# Nanobody side chains at the surface of a MarR regulator

The target is a DNA-binding MarR family transcriptional regulator from Microbacterium.

Target sequence: MSTPLQQEIGRTERVLDALLTERVLEGGPFGSVTEWVAANILAIASLTTTDLQGALAVRAGDLDVTLERMSNAGLVMIDGDRVTLSASGLSALQAGRIKTSHVASRITQAITSADREATVRTLSAVRDIASRFRESGIPAK

Starting nanobody, numbered sequentially along the chain: DVQLQASGGGSVQAGGSLRLSCVASQNILGTIGVGWYRQVPGSQRERVALIILFKRIYAGSVEGRFTISRDNAKNSIYLQMNNLKPEDSAVYYCRAYSNNPYWGQGTQVTVSS

Folding the sequences together gives this model.
């Protein structure tokens, strides 16, 4: 049912998630890829839970569980509906970024800039289209 | 290494509109977020608008009046500013969030009453 492009996106995401989990997050304070991405978002800005949910593109129930664990681990502070990355969360994020920057460098060196740019354009288009259907629903025909 | 240049500022009467543009010197595709900030002399930079992954987020003071957009093909982000008020006068900066956040050169917006 899925296209070859969608299958490649899925396979690539699974490998990258496994790499992140097994080699970057293991032994550190982030319990999942979702927590890692949330920390990266919150390092940019404190957000309401609604805005964070939208930025992560996750279900509300999954976000609640994620934030509870992160708060219990001291990675975020929650004040009403506003979520802020803690100093401990920022330090943990920066430590993990050292590891991810090495991987990113190796990938960048292995792939031409033209191919990276074309790939990013394609993936951006897929995200925009998918996001629109998530918001508006999929037509019956 | 990535340089961001904001442009499109100028002087406008209250109630008017301006459209700011920000062009990257290199491909900003794949960044987790892009945004606009503004600064009045003597104050800290204030967040105006962000696109973070799937979400557009605005400061309360500009919501409904400003619209952020992104054109990845042109390596550009935009800020459409409508119904401008004197308190919107500031230097506006764009920023892309990647491994190292980058500030662009600002563009002055002056709104006269």
């Amino acid at each position: 049912m899925s296209t070859p492009l969608q299958q490649e996106i899925g396979r690539t995401e699974r490998v990258l998630d496994a790499l992140l989990t097994e080699r970057v997050l293991e032994g550190g304070p982030f319990g999942s890829v979702t927590e890692w991405v949330a920390a990266n978002i919150l390092a940019i800005a404190s957000l309401t839970t609604t805005d964070l949910q939208g930025a992560l593109a996750v279900r509300a129930g999954d976000l609640d569980v994620t934030l509870e664990r992160m708060s219990n681990a001291g990675l975020v502070m929650i004040d009403g509906d506003r979520v802020t990355l803690s100093a401990s969360g920022l330090s943990a994020l920066q430590a993990g970024r050292i590891k991810t920057s090495h991987v990113a460098s190796r990938i960048t060196q292995a792939i031409t800039s033209a191919d990276r740019e074309a790939t990013v354009r394609t993936l951006s288009a897929v995200r925009d289209i998918a996001s629109r259907f998530r918001e508006s629903g999929i037509p019956a025909k | 290494d990535v340089q961001l240049q904001a442009s499109g500022g100028g002087s406008v009467q209250a109630g008017g509109s301006l459209r700011l543009s920000c062009v990257a010197s290199q491909n900003i595709l794949g960044t987790i977020g892009v945004g606009w900030y503004r600064q009045v002399p003597g104050s800290q930079r204030e967040r105006v608008a962000l696109i973070i992954l799937f979400k557009r987020i605005y400061a309360g003071s500009v919501e409904g009046r400003f619209t952020i957009s992104r054109d990845n093909a042109k390596n550009s982000i935009y800020l459409q500013m409508n119904n401008l008020k004197p308190e919107d006068s500031a230097v506006y900066y764009c920023r892309a969030y990647s491994n190292n956040p980058y500030w662009g050169q600002g563009t002055q917006v002056t709104v006269s009453s």

Every structure here is computed, and every statement about binding rests on prediction rather than measurement.

## CDR1 and CDR2 against the target's helices

The first variant changes the binder's phenylalanine 54 to leucine and lysine 55 to leucine, both in CDR2, and the pair is predicted to be tolerated. Leu54 gives up the contact with target Ala57. Leu55 still lies against target Asp51 and Ala55, but cannot form lysine's salt bridge to Asp51. That bridge seems dispensable, though new packing between binder Leu50 and target Ile44 may compensate. The starting design remains the baseline.

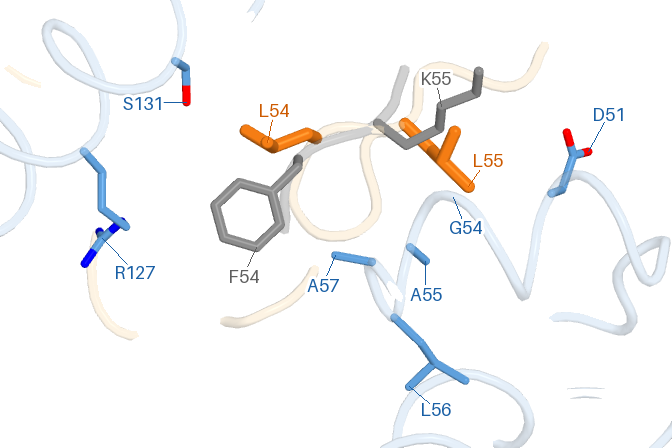
Leucines replace binder Phe54 and Lys55 near target Asp51, Ala55 and Ala57, with old side chains gray, new ones orange and target residues blue. The close-ups each come from a single predicted structure, whose polar contacts are dashed; only those that persist from model to model count as bonds in the text.

Swapping leucine 29 to proline and glycine 30 to serine in CDR1 gives a far poorer predicted binder. Leu29 rests on target Val120 in the baseline, while Gly30 has no lasting contact. The variant cannot be placed reliably on the target. Both swaps restrict the backbone, so they may distort the loop.

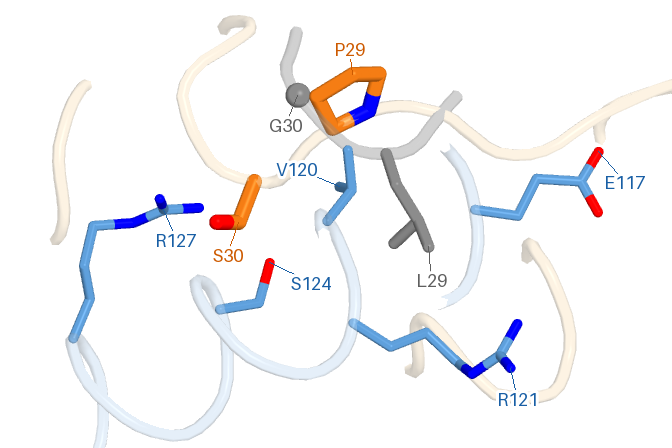
The swaps to Pro29 and Ser30, overlaid on the earlier pose near target Val120 and Ser124.

With leucine 29 to alanine and lysine 55 to tyrosine, the nanobody is predicted to bind better. Ala29 loses the contact with target Val120. Tyr55 gives up the salt bridge but covers the same helical patch of target Asp51, Gly54 and Ala55, where small side chains plausibly leave room for a flat ring. Both swaps enter the baseline, and their contributions cannot be separated.

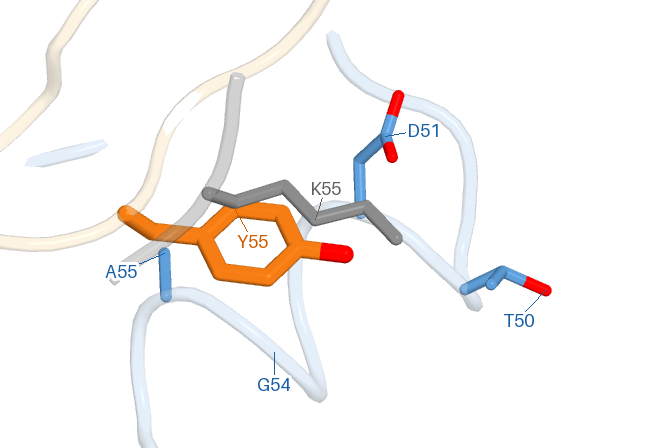
Lysine 55 to tyrosine, beside target Asp51, Gly54 and Ala55.

Next come isoleucine 32 to leucine in CDR1 and phenylalanine 54 to threonine, which together outperform the baseline in silico. Leu32 keeps isoleucine's contact with target Ile44 and also reaches Asn40. Binder position 54 shifts from target Arg127 to Ser131, and framework Arg47 gains a hydrogen bond to the backbone of target Ser46. The nanobody may be settling into a closer fit, and both swaps are kept.

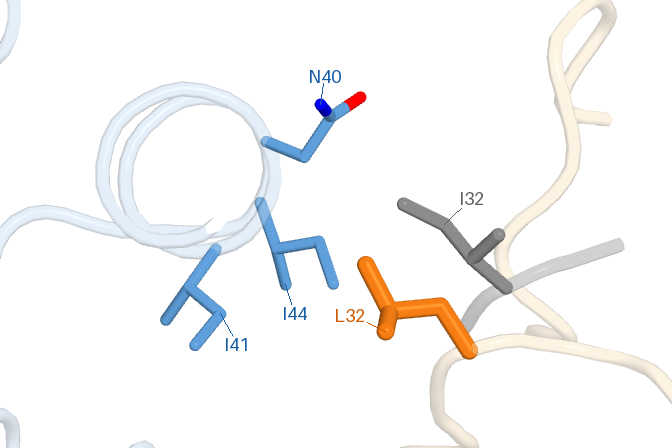
Isoleucine 32 to leucine, beside target Asn40, Ile41 and Ile44.

## The patch around target Asp51

Changing tyrosine 55 to phenylalanine and, in CDR3, asparagine 99 to tyrosine makes binding less likely, by the model. In the current baseline, Tyr55 hydrogen-bonds to target Asp51. Phenylalanine preserves the packing but lacks the hydroxyl for that bond. Tyr99 also loses asparagine's faint contact with target Arg97, so either swap could contribute.

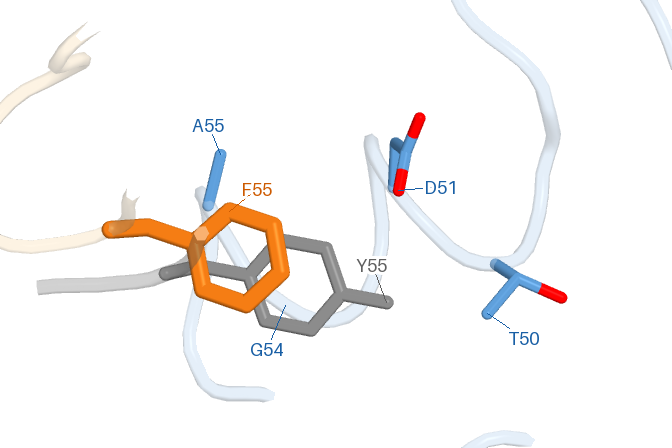
Tyrosine 55 to phenylalanine, facing target Asp51, Gly54 and Ala55.

Pairing tyrosine 55 to phenylalanine with tyrosine 97 to leucine in CDR3 is predicted to be damaging. Leu97 lies against target Ile44 just as tyrosine does, leaving the hydrogen bond to Asp51 as the visible loss.

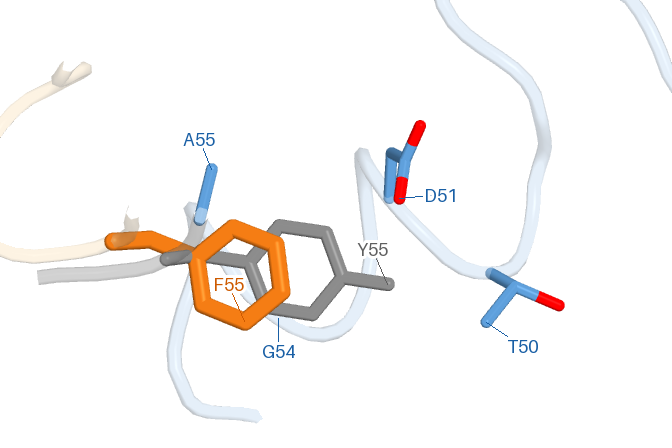
Phenylalanine in place of binder Tyr55, near target Thr50 and Asp51.

A variant combining alanine 29 to glycine with tyrosine 55 to phenylalanine underperforms in silico. Ala29 makes a backbone hydrogen bond to target Arg127, whereas Gly29 only grazes Val120. The bond to Asp51 disappears again. Phe55 is never tested alone, but its poorer showing with different partners suggests that the hydroxyl matters. The baseline keeps Tyr55.

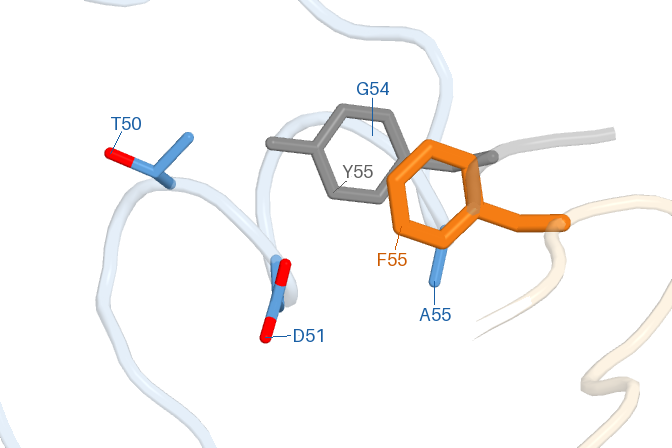
The swap from Tyr55 to phenylalanine, over target Asp51, Gly54 and Ala55.

## Around target Ile44 and Ser131

Leucine 50 to lysine and threonine 54 to arginine, both in CDR2, yield a design predicted to bind far worse. In the baseline, Leu50 brushes target Ala45 and Thr54 meets Ser131. No dependable pose emerges for the variant, so explanations are tentative. Lys50 may bring charge into greasy surroundings, or Arg54 may be repelled by nearby target Arg134.

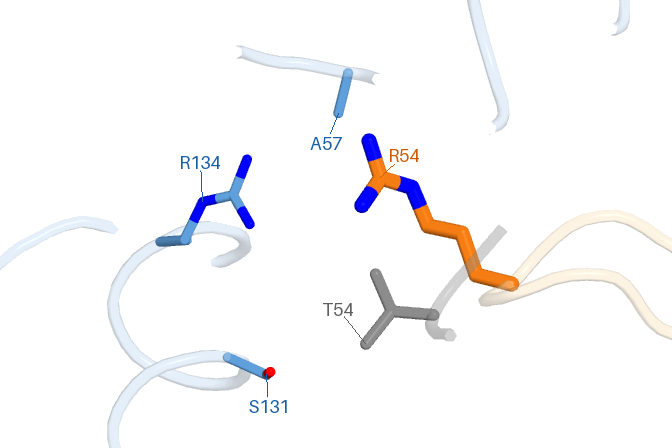
Threonine 54 to arginine, with target Ala57, Ser131 and Arg134.

In CDR1, asparagine 27 to threonine and leucine 32 to lysine leave predicted binding about the same. Thr27 loses only glancing contacts. Lys32 trades leucine's packing for a hydrogen bond to target Asn40, but brings its positive charge close to target Arg97. Binder Ile52 picks up Ile44, so gains and losses may cancel. The baseline stands.

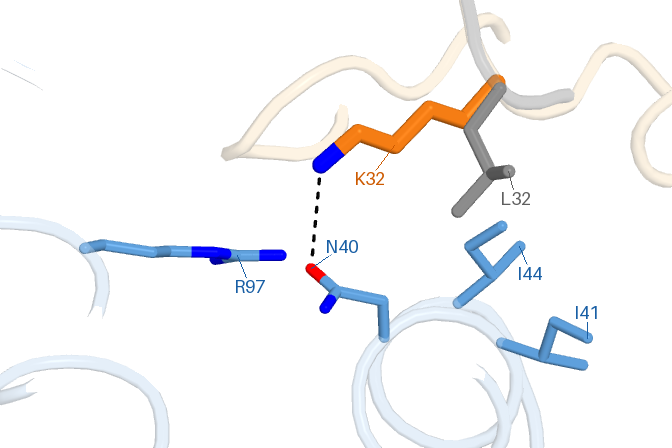
Leucine 32 to lysine, among target Asn40, Ile44 and Arg97.

Threonine 54 to valine with tyrosine 97 to histidine is predicted to be neutral, and neither is adopted. Valine resembles threonine in shape and still meets target Ser131, while histidine keeps a ring against Ile44. Neither original hydroxyl appears essential.

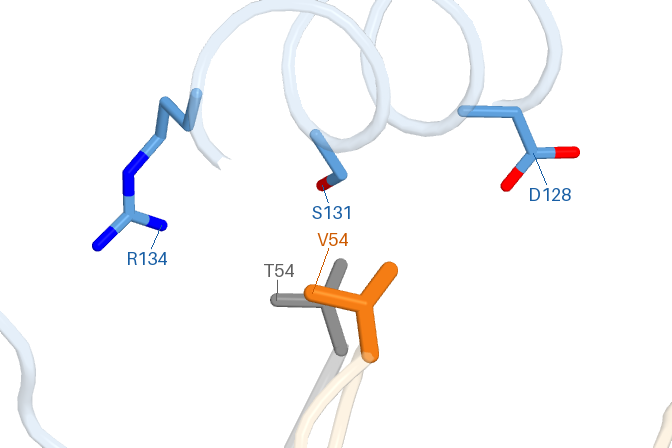
Threonine 54 to valine, near target Asp128, Ser131 and Arg134.

Swapping leucine 53 to asparagine in CDR2 and tyrosine 97 to serine produces a better predicted binder. Leu53 only skims target Ala55, whereas the amide of Asn53 hydrogen-bonds to its backbone. Ser97 nearly lets go of Ile44, but binder Arg95 now bonds to that residue's backbone, and Asn99 settles against target Arg97. Removing the ring may let CDR3 approach more closely. Although framework Asn72 loses its bond to target Ser124, this variant becomes the baseline.

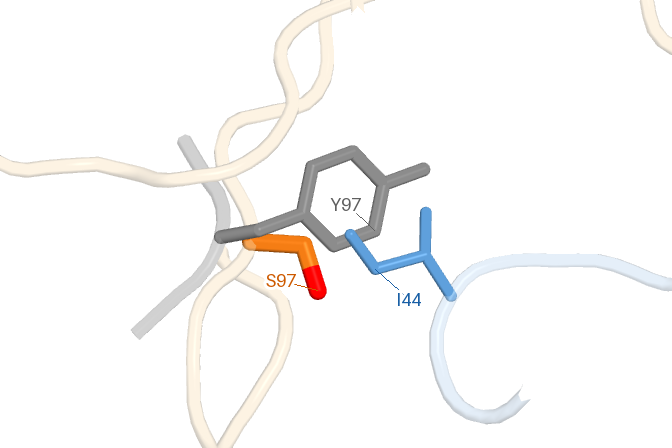
Tyrosine 97 to serine in the binder, beside target Ile44.

## The CDR loops and their polar partners

Tyrosine 55 to alanine together with serine 97 to tyrosine is predicted to be severely damaging. Binder Ala55 is too short to reach target Asp51. Tyr97 regains its packing on Ile44, but the hydrogen bonds from binder Arg47, Arg95 and Asn99 all vanish. Earlier baselines accommodate Tyr97, so the truncation at position 55 probably adds substantially to the loss.

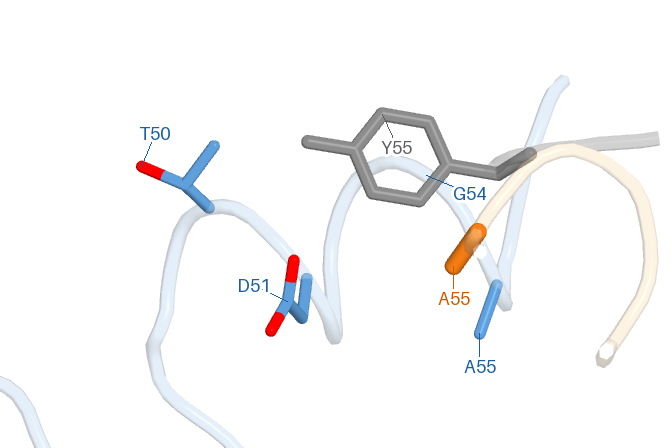
Tyrosine 55 to alanine, opposite target Asp51, Gly54 and Ala55.

With leucine 50 to phenylalanine and tyrosine 55 to phenylalanine, the design is much less likely to bind, by the model. Phe50 reaches target Ile44, but Phe55 again lacks the bond to Asp51. Binder Leu32 also loses its packing on target Asn40, and Asn99 its packing on target Arg97. The added bulk at position 50 may displace the neighboring loops.

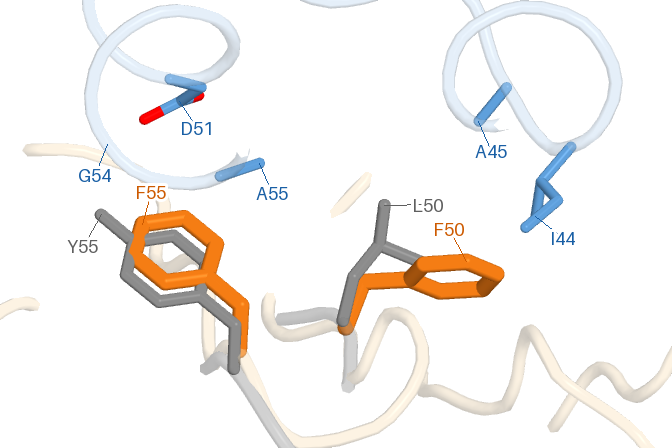
Phenylalanines at binder positions 50 and 55 near target Ile44 and Asp51, with the old binder overlaid on the new pose.

Asparagine 27 to aspartate and glycine 33 to arginine, both in CDR1, underperform by a wide margin in silico. Asn27 has no persistent contact in the baseline, and Gly33 sits at the edge of target Ile44. The variant has no trustworthy pose. Crowding by arginine is a plausible cause, though an effect of the aspartate cannot be excluded.

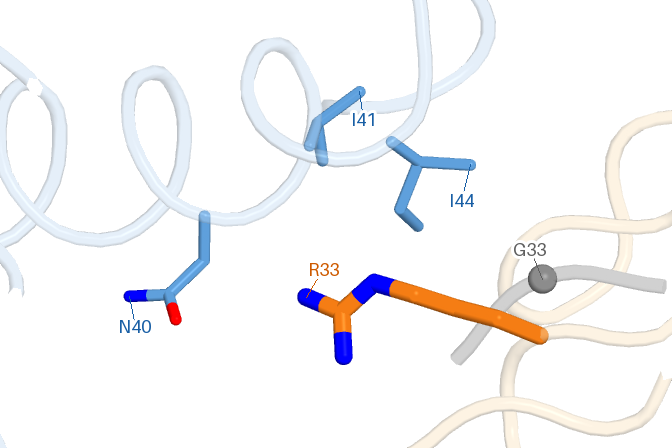
Glycine 33 to arginine, near target Asn40, Ile41 and Ile44.

Changing asparagine 53 to serine and asparagine 99 to methionine makes little predicted difference, and the baseline stays. Ser53 loses the bond to target Ala55. Met99 lies against target Arg97 but no longer hydrogen-bonds to it. Binder Ile52 gains a contact with target Leu47, which may offset these losses, but neither hydrogen bond seems indispensable.

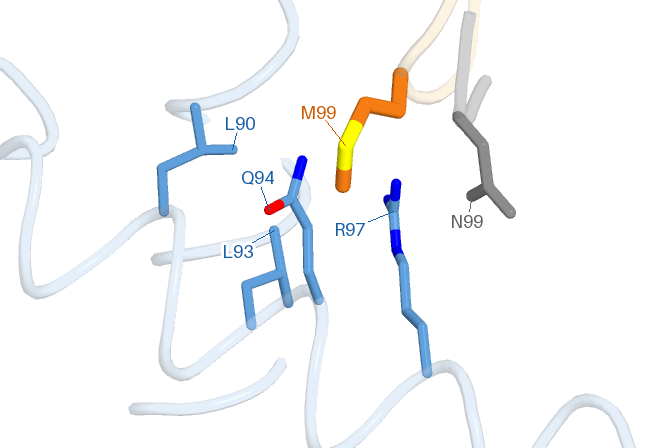
Asparagine 99 to methionine, beside target Leu93, Gln94 and Arg97.

Isoleucine 57 to methionine in CDR2 and serine 98 to proline in CDR3 give a poorer predicted binder. Met57 retains the packing on target Leu47 and Asp51. Ser98 only grazes target Arg97, whereas Pro98 lies on Ile44. Meanwhile, Arg95 loses its backbone partner and Asn99 detaches from target Arg97, suggesting that proline bends CDR3 out of position. Neither swap is kept.

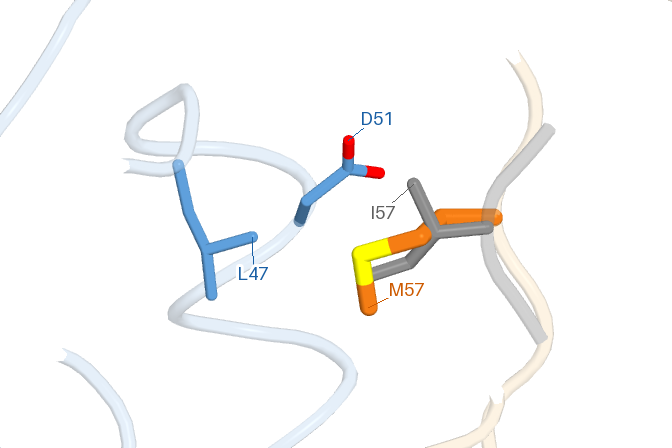
Isoleucine 57 to methionine, against target Leu47 and Asp51.

## The interface as a whole

The best design overall carries Ala29, Leu32, Asn53, Thr54, Tyr55 and Ser97. It is predicted to bind far better than the starting nanobody, and its interface is modelled with confidence.

Final sequence: DVQLQASGGGSVQAGGSLRLSCVASQNIAGTLGVGWYRQVPGSQRERVALIINTYRIYAGSVEGRFTISRDNAKNSIYLQMNNLKPEDSAVYYCRASSNNPYWGQGTQVTVSS

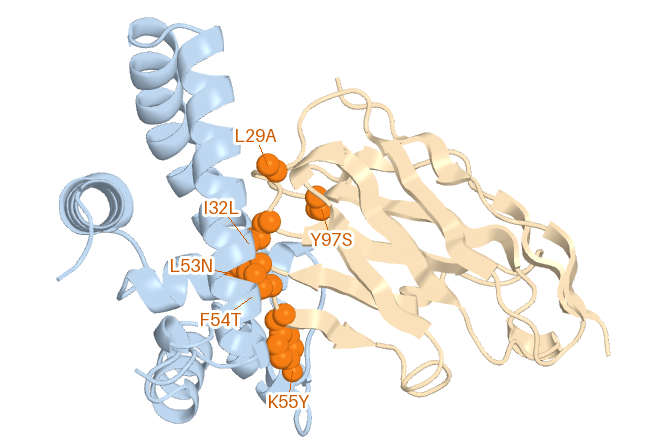
The final complex, with the target pale blue, the binder pale orange and the side chains that differ from the start shown as orange spheres.

The predictions most consistently favor tyrosine at binder position 55, with its ring over target Gly54 and Ala55 and its hydroxyl bonded to Asp51. Around it, they favor medium-sized hydrophobic side chains: Leu32 on target Asn40, Ile41 and Ile44, Ile52 on Ile41 and Ala55, and Ile57 on Leu47 and Asp51. Position 32 can also accept lysine.

Polar side chains complete the modelled interface. Binder Arg47, Asn53 and Arg95 bond to the target backbone at Ser46, Ala55 and Ile44, respectively, and Asn99 bonds to target Arg97. The two asparagines appear replaceable, and a small residue at binder position 97 may help CDR3 sit close.

The predictions argue against removing the hydroxyl or ring of Tyr55. They also disfavor variants with lysine or phenylalanine at binder position 50, arginine at 33 or 54, or proline at 29 or 98, although each of these is seen only alongside another swap.